User: The target is macrophage migration inhibitory factor (MIF) from Oscillospiraceae: MPFLDVRTSCPVSSEQETLLKAELGKAISLIPGKSESSLMAQFTDNCRLWMGGEQDGPIAFVNVMIYGTAAQEACERFQAAVIPLLERELGAKHVYLKFEEVSRWFWN

The starting minibinder is: SEEEKEEVKEEIRKTNKAFLSFFKVDLELLTKLRKLKGSGDEEEKKEIESRLEFIDKGMEFAAKLLDELEEELKEVEEEIEEEEENN

Folding the sequences together gives this model.
Amino acid sequence: MPFLDVRTSCPVSSEQETLLKAELGKAISLIPGKSESSLMAQFTDNCRLWMGGEQDGPIAFVNVMIYGTAAQEACERFQAAVIPLLERELGAKHVYLKFEEVSRWFWN
Amino acid sequence: SEEEKEEVKEEIRKTNKAFLSFFKVDLELLTKLRKLKGSGDEEEKKEIESRLEFIDKGMEFAAKLLDELEEELKEVEEEIEEEEENN
Repeated sequence: MPFLDVRTSCPVSSEQETLLKAELGKAISLIPGKSESSLMAQFTDNCRLWMGGEQDGPIAFVNVMIYGTAAQEACERFQAAVIPLLERELGAKHVYLKFEEVSRWFWN
Repeated sequence: SEEEKEEVKEEIRKTNKAFLSFFKVDLELLTKLRKLKGSGDEEEKKEIESRLEFIDKGMEFAAKLLDELEEELKEVEEEIEEEEENN
């Protein structure tokens, strides 16, 4: 059960959002036991993001929340797919991506 | 066996590598398609879209194979643990 919280300082158009959602859905398969069918993603654009004391951007922050754990190698593969995706699609100048492993998760 | 475990792990590594290669090509093709936005090159757009469909199916196949290989790895690891407990 993964949740991707994607925050950007730039606007994200509907076309960009649709493409990003699709590509993130493909990339989540790089994490064992995760698939697009269980993926929830949120895009929050036009955020007041700062990096290094500057707002020069675009800036993107991705929190990858997963139920359970993922090996370091899997996390590295996922970031290797996602960070270039954000650089290409949004022109992101600064990207932070982190994993947050969650032991308690409920769903219907 | 330990040999069987390592064989499954190698297949997982190969499949992940293939998936990433497909993903990189997918991004390259999307970039090309964007550059053609607003142009009259409809035949080239159709060719790129056809290639994207093929790449997407390849990634889908690799993802399914990864799920199967991860389950196989669990089974092999359980067999090794059972052997160790019986000795």

Model: All structures and outcomes here are computed predictions, untested by experiment.

User: Round one changes binder Leu66, which grazes target Ser29. How does Leu66Ile look for binding?

Model: Unremarkable, with predicted binding about unchanged. Isoleucine brushes target Leu30 and Arg77, and binder Glu28 gains a salt bridge to target Arg88. One marginal hydrophobic contact seems as good as another. The starting design remains the template, the best so far on which changes are made.

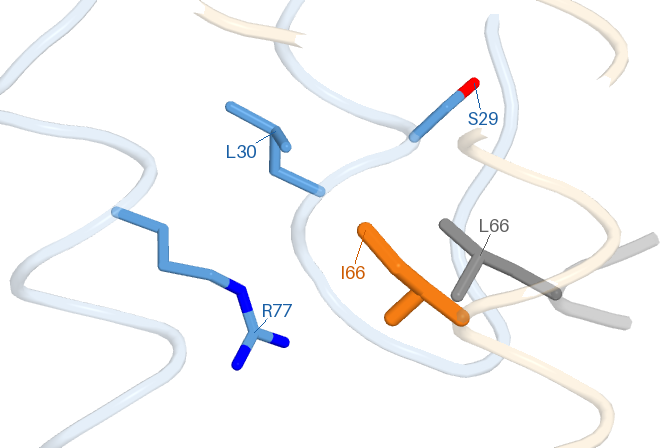
Leu66Ile near target Ser29, Leu30 and Arg77, with the old side chain gray, the new one orange and target residues blue. Here and below, any dashes link polar atoms that lie close in one sampled model; only those that persist from model to model count as bonds in the text.

User: Binder Asn16 rests against target Arg77. Would the Asn16Thr variant lose grip?

Model: No, its predicted grip tightens greatly, and it becomes the template. Threonine keeps that contact, while binder Leu27, Ala63 and Leu66 gain packing against target Leu19, Ser29 and Arg77, respectively. The less polar, methyl-bearing side chain may suit arginine's hydrocarbon stem and help both helices settle.

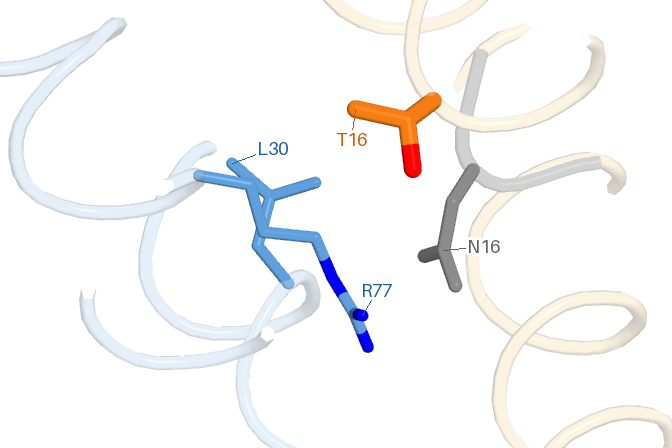
Asn16Thr beside target Leu30 and Arg77.

User: Binder Phe19 touches target Ala27 and Leu30, and binder Ala63 touches target Ser29. Binder Arg34 and Asp56 form salt bridges with target Glu89 and Lys26. Would adopting Phe19Asn, Arg34Met, Asp56Leu and Ala63Trp improve our hit?

Model: No, a large predicted setback. No reliable binding arrangement emerges. Lost aromatic packing, lost charge pairs and tryptophan's bulk could each contribute.

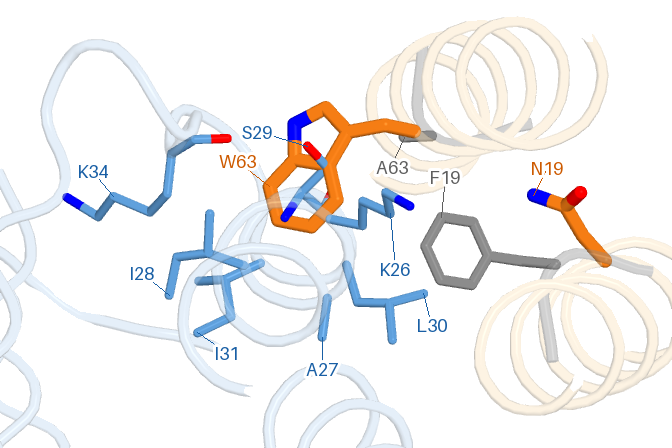
Phe19Asn and Ala63Trp overlaid on the template's pose, near target Ala27, Ser29 and Leu30.

User: Binder Asp67 lies against target Pro32. What verdict would you give Asp67Leu?

Model: Unfavourable; predicted binding falls sharply, and the binder's placement becomes uncertain. Leucine might seem a natural partner for proline, so the old contact does not explain this.

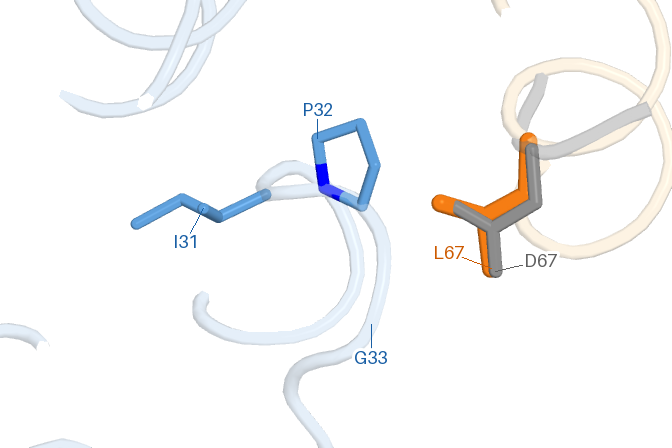
Asp67Leu overlaid on the template's pose, near target Ile31, Pro32 and Gly33.

User: Binder Leu20 covers target Ala80 and Ala81, and binder Glu28 grazes target Arg88. Target Arg77 packs with binder Leu66 and pairs with binder Glu70. Is combining Leu20Ala, Glu28Asp, Leu66Lys and Glu70Gln an improvement?

Model: No, a severe predicted regression, with no dependable pose. Shrinking Leu20 may leave a gap, while adding lysine and removing an acid probably makes the surroundings less welcoming to target Arg77.

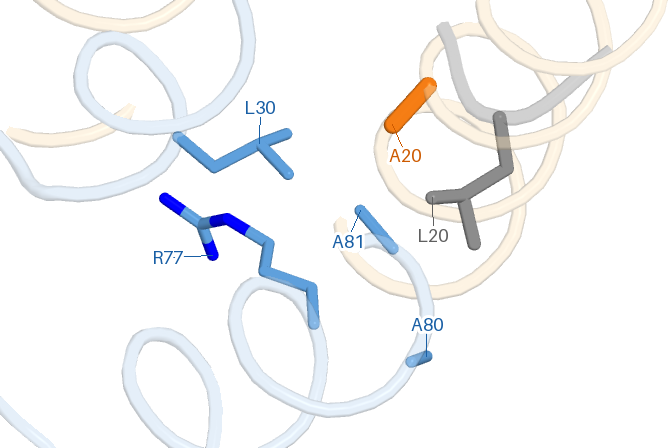
Leu20Ala overlaid on the template's pose, near target Ala80 and Ala81.

User: Explain whether Glu70Asn alone, which removes that salt bridge to target Arg77, gains or loses affinity.

Model: It loses predicted affinity. Asparagine lies against target Pro32 instead. Being shorter and neutral, it presumably cannot replace the attraction to arginine.

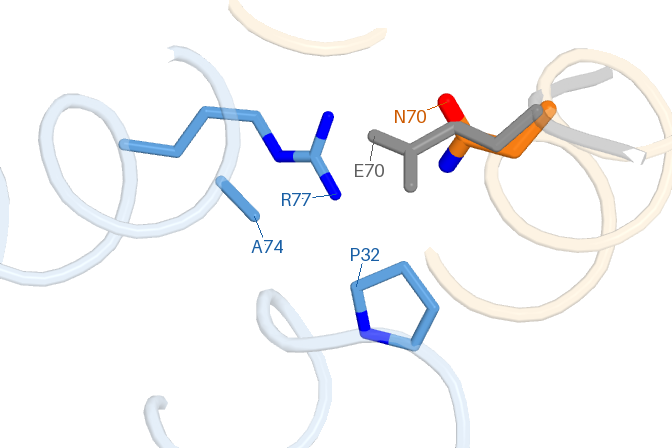
Glu70Asn with target Pro32, Ala74 and Arg77.

User: Binder Asp26 pairs with target Lys26 but sits near the like-charged target Glu23. Binder Leu30 contacts target Leu19 and Glu23, while binder Glu28 skims target Arg88 and binder Asp67 meets target Pro32. How do Asp26Ala, Glu28Lys, Leu30His and Asp67Ala look together?

Model: Poor; modelled binding deteriorates greatly. Neither alanine holds a steady contact, and the lysine only brushes target Arg88. Histidine touches target Leu19 and hydrogen-bonds to target Glu23. Binder Asp56 gains packing with target Lys26, but binder Leu27 leaves target Leu19. The losses, including a salt bridge, apparently outweigh the gains.

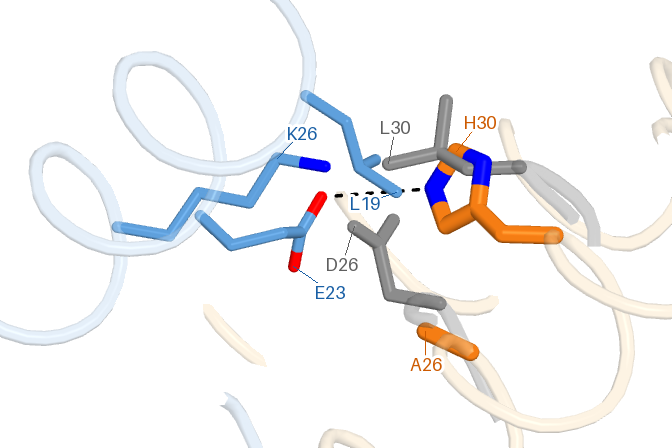
Leu30His and Asp26Ala with target Leu19, Glu23 and Lys26.

User: Binder Phe23 nestles among target Glu23, Ala27, Ala81 and Leu85, and binder Leu30, Asp67 and Glu70 make the contacts already described. Would a variant with Phe23Asp, Leu30Asn, Asp67Thr and Glu70Ile lose grip?

Model: Yes, its predicted grip loosens drastically, leaving no trustworthy pose. Putting a charge into a largely hydrophobic patch beside a glutamate is probably costly, though the other changes may share the blame.

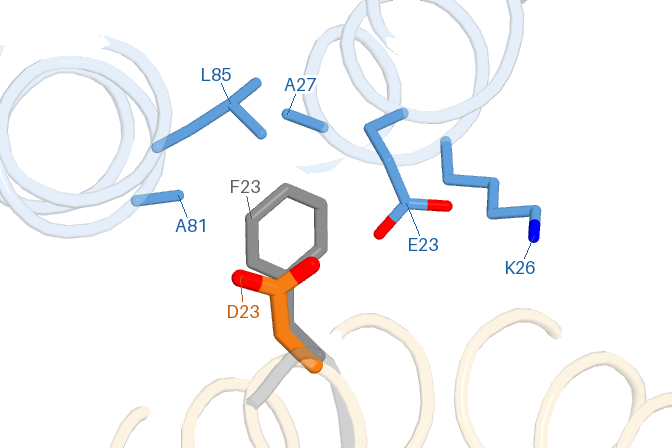
Phe23Asp overlaid on the template's pose, among target Glu23, Ala27, Ala81 and Leu85.

User: Binder Leu27 touches target Leu19, Leu85 and Arg88. Binder Leu20, Asp26 and Leu66 meet the target's alanine pair, Lys26 and Arg77, respectively. Would switching to Leu20Phe, Asp26Pro, Leu27Met and Leu66Arg improve our hit?

Model: No, a major predicted setback. The binder cannot be placed with confidence. Proline may disrupt the first helix, phenylalanine may crowd the alanines, and arginine may repel target Arg77.

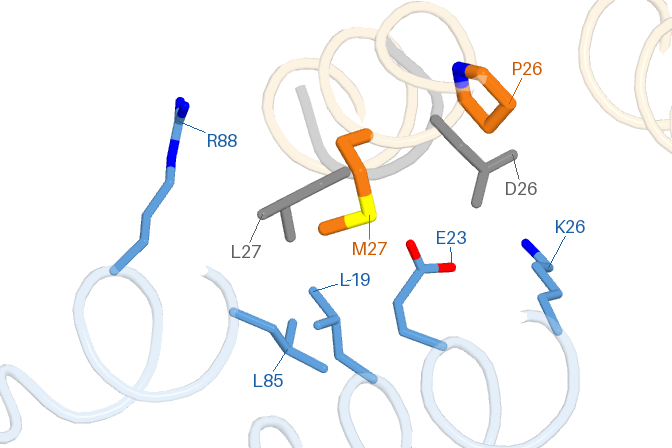
Leu27Met and Asp26Pro overlaid on the template's pose, near target Leu19, Lys26, Leu85 and Arg88.

User: Binder Thr31, in the first helix, has no steady target contact. What is your verdict on Thr31Ile?

Model: Favourable; predicted binding rises greatly, and the change joins Asn16Thr in the template. Isoleucine packs against target Arg88, although binder Met59 loses contact with target Lys26. The larger hydrocarbon side chain plausibly extends the helix's hydrophobic face to the arginine's stem.

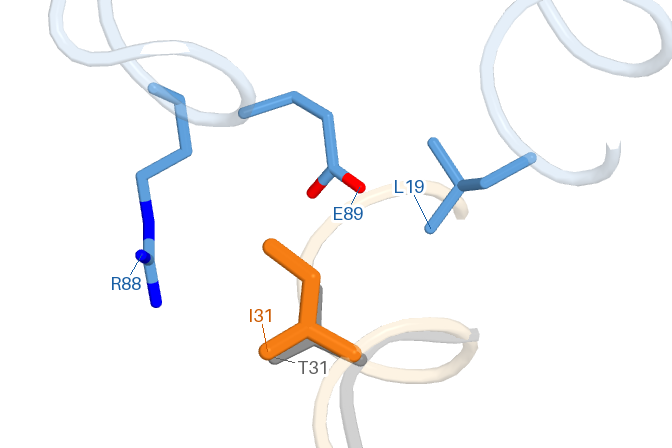
Thr31Ile with target Leu19, Arg88 and Glu89.

User: Binder Ala63, in the second helix, sits against target Ser29. Does Ala63Ile represent an improvement?

Model: No, a large predicted regression, without a credible pose. The helix probably passes too close to the target here to fit a bulky, branched side chain.

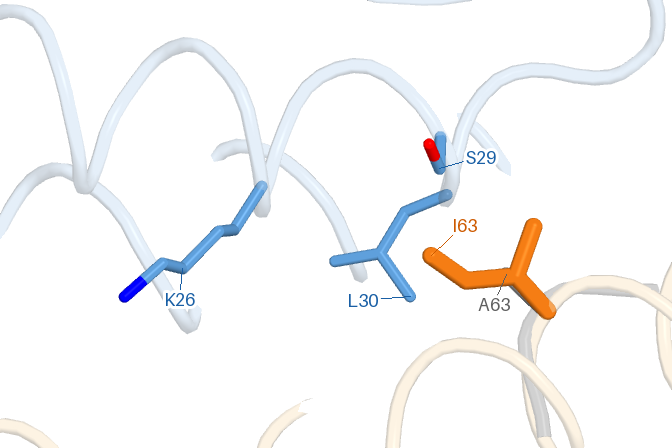
Ala63Ile overlaid on the template's pose, near target Lys26, Ser29 and Leu30.

User: Binder Arg34 lies along target Glu15 and pairs with target Glu89. Does Arg34Tyr gain or lose affinity?

Model: It loses a great deal of predicted affinity, and its placement is unresolved. Neutral tyrosine likely cannot stand in for a positive charge between two acids.

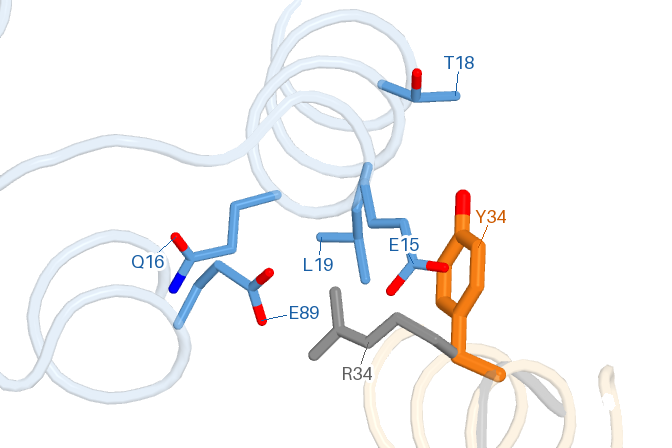
Arg34Tyr overlaid on the template's pose, near target Glu15, Leu19 and Glu89.

User: Binder Glu2 makes no lasting target contact. How does Glu2Lys look?

Model: Unremarkable, with computed binding essentially level, so the template stays. Lysine makes no steady contact either, and is probably too distant for the charge reversal to matter.

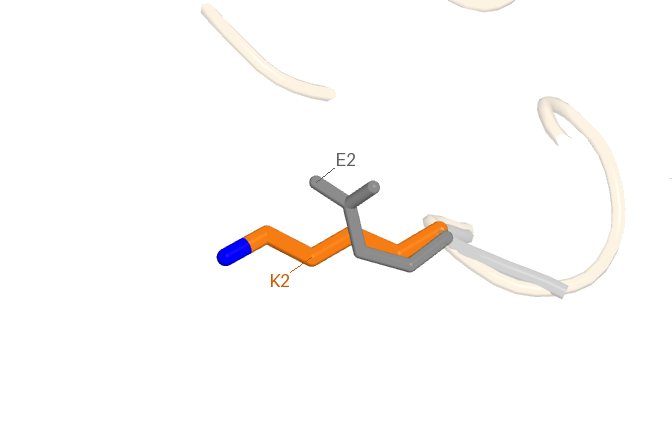
Glu2Lys, with no target residue close enough to draw.

User: Binder Phe19 touches target Leu30, binder Leu30 meets target Leu19 and Glu23, and binder Ile31 meets target Arg88. Binder Asn86 has no steady partner. Would Phe19Tyr, Leu30Lys, Ile31Thr and Asn86Glu loosen the grip?

Model: Yes, the predicted grip is far looser. Tyrosine keeps its packing and hydrogen-bonds to the backbone of target Lys26. Lysine touches target Leu19 and pairs with target Glu23, but approaches the positive target Lys26. Threonine only skims the target, and glutamate finds no partner. Binder Met59 regains target Lys26, while binder Glu70 loses its packing with target Pro32. Undoing Thr31Ile is a likely contributor, given its earlier effect alone.

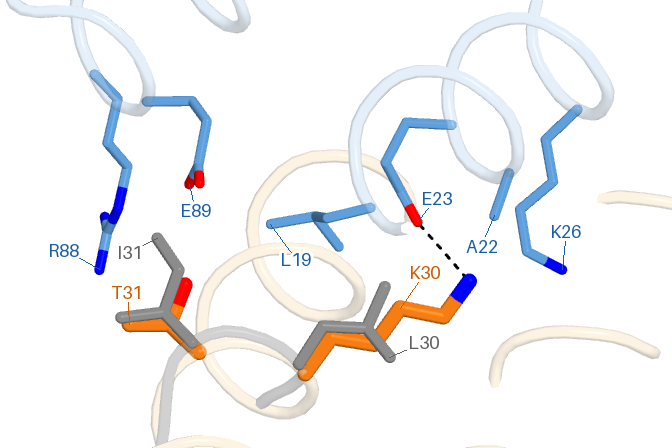
Leu30Lys and Ile31Thr with target Leu19, Glu23, Lys26 and Arg88.

User: Binder Glu70 touches target Pro32 and pairs with target Arg77. Would swapping the template for Glu70Asp improve our hit?

Model: No, it is predicted to be a lateral change, and the template stays. Aspartate keeps both contacts, though binder Ala63 loses target Ser29. Alongside Glu70Asn, this suggests charge matters more than length here.

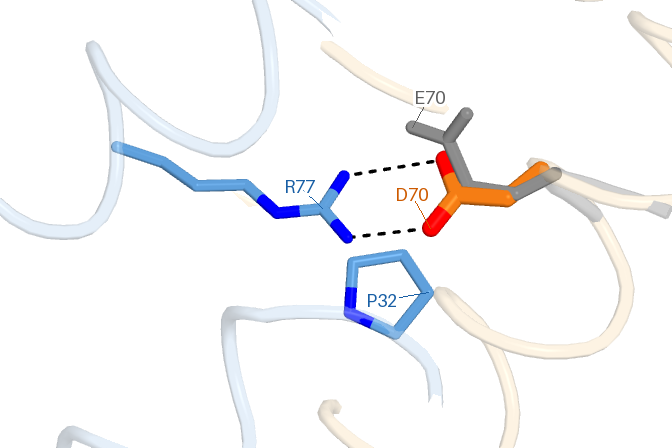
Glu70Asp with target Pro32 and Arg77.

User: Binder Leu20 and Phe23 cover the patch around target Ala81, binder Ile31 meets target Arg88, and binder Arg34 engages target Glu15 and Glu89. What verdict would you give Leu20Met, Phe23Met, Ile31Val and Arg34Pro?

Model: Unfavourable; computed binding drops steeply. Binder Met20 adds target Arg77, but binder Met23 misses target Leu85. Valine meets target Leu19 instead of Arg88, and proline has no steady contact. Elsewhere, binder Leu27 and Met59 gain packing, binder Glu28 loses a salt bridge to target Arg88, and binder Glu70 leaves target Pro32. Lost charge pairs and a proline-strained helix are plausible causes, though neither is isolated.

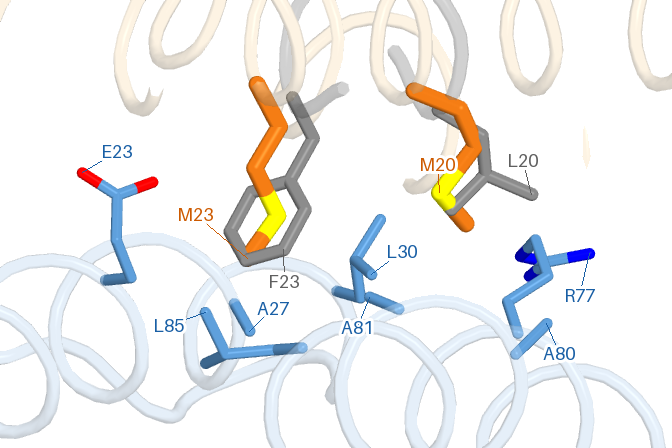
Phe23Met and Leu20Met with target Ala27, Arg77, Ala80, Ala81 and Leu85.

User: Binder Lys9 and Glu81 lack steady contacts. Binder Leu30 touches target Leu19 and Glu23, and binder Glu70 engages target Pro32 and Arg77. Do Lys9Arg, Leu30Ser, Glu70Asp and Glu81Ala represent an improvement?

Model: Yes, a predicted improvement, and all four enter the template. Arginine forms a new salt bridge with target Glu73, and aspartate preserves both contacts. Serine only grazes leucine's former partners, and alanine has none. Binder Asp26 gains packing with target Lys26, while binder Leu27 and Ala63 lose target Leu19 and Ser29. The new charge pair may drive the gain, but the changes come together, so none can be credited alone.

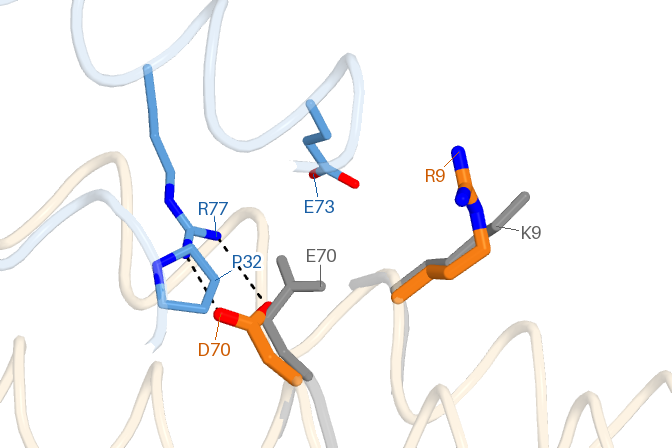
Glu70Asp and Lys9Arg with target Pro32, Glu73 and Arg77.

User: Which design is best overall?

Model: That latest template, which is predicted to bind far better than the start and has a confidently modelled interface. It carries Lys9Arg, Asn16Thr, Leu30Ser, Thr31Ile, Glu70Asp and Glu81Ala: SEEEKEEVREEIRKTTKAFLSFFKVDLELSIKLRKLKGSGDEEEKKEIESRLEFIDKGMEFAAKLLDELDEELKEVEEEIAEEEENN

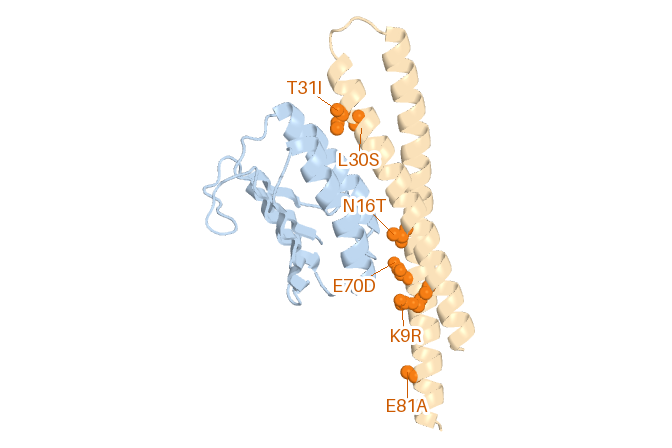
The final complex, with the target pale blue, the binder pale orange and side chains that differ from the start as orange spheres.

User: What does this target want from a binder?

Model: The predictions favour a hydrophobic stripe on the binder's first helix, where Phe19, Leu20, Phe23 and Leu27 cover the target's Ala27, Leu30, Ala80, Ala81 and Leu85. At its ends, the branched binder residues Thr16 and Ile31 pack against target Arg77 and Arg88, giving the clearest individual gains.

Around that stripe, they favour complementary charges. Binder Arg9 and Arg34 pair with target Glu73 and Glu89, binder Asp26 and Asp56 with target Lys26, and binder Glu28 with target Arg88. Either acid at binder position 70 serves target Arg77.

They disfavour bulk at binder position 63, leucine at 67 and loss of charge at 34 or 70. Prolines within the first helix and replacements for its interface phenylalanines also look risky, though that evidence comes only from combined changes.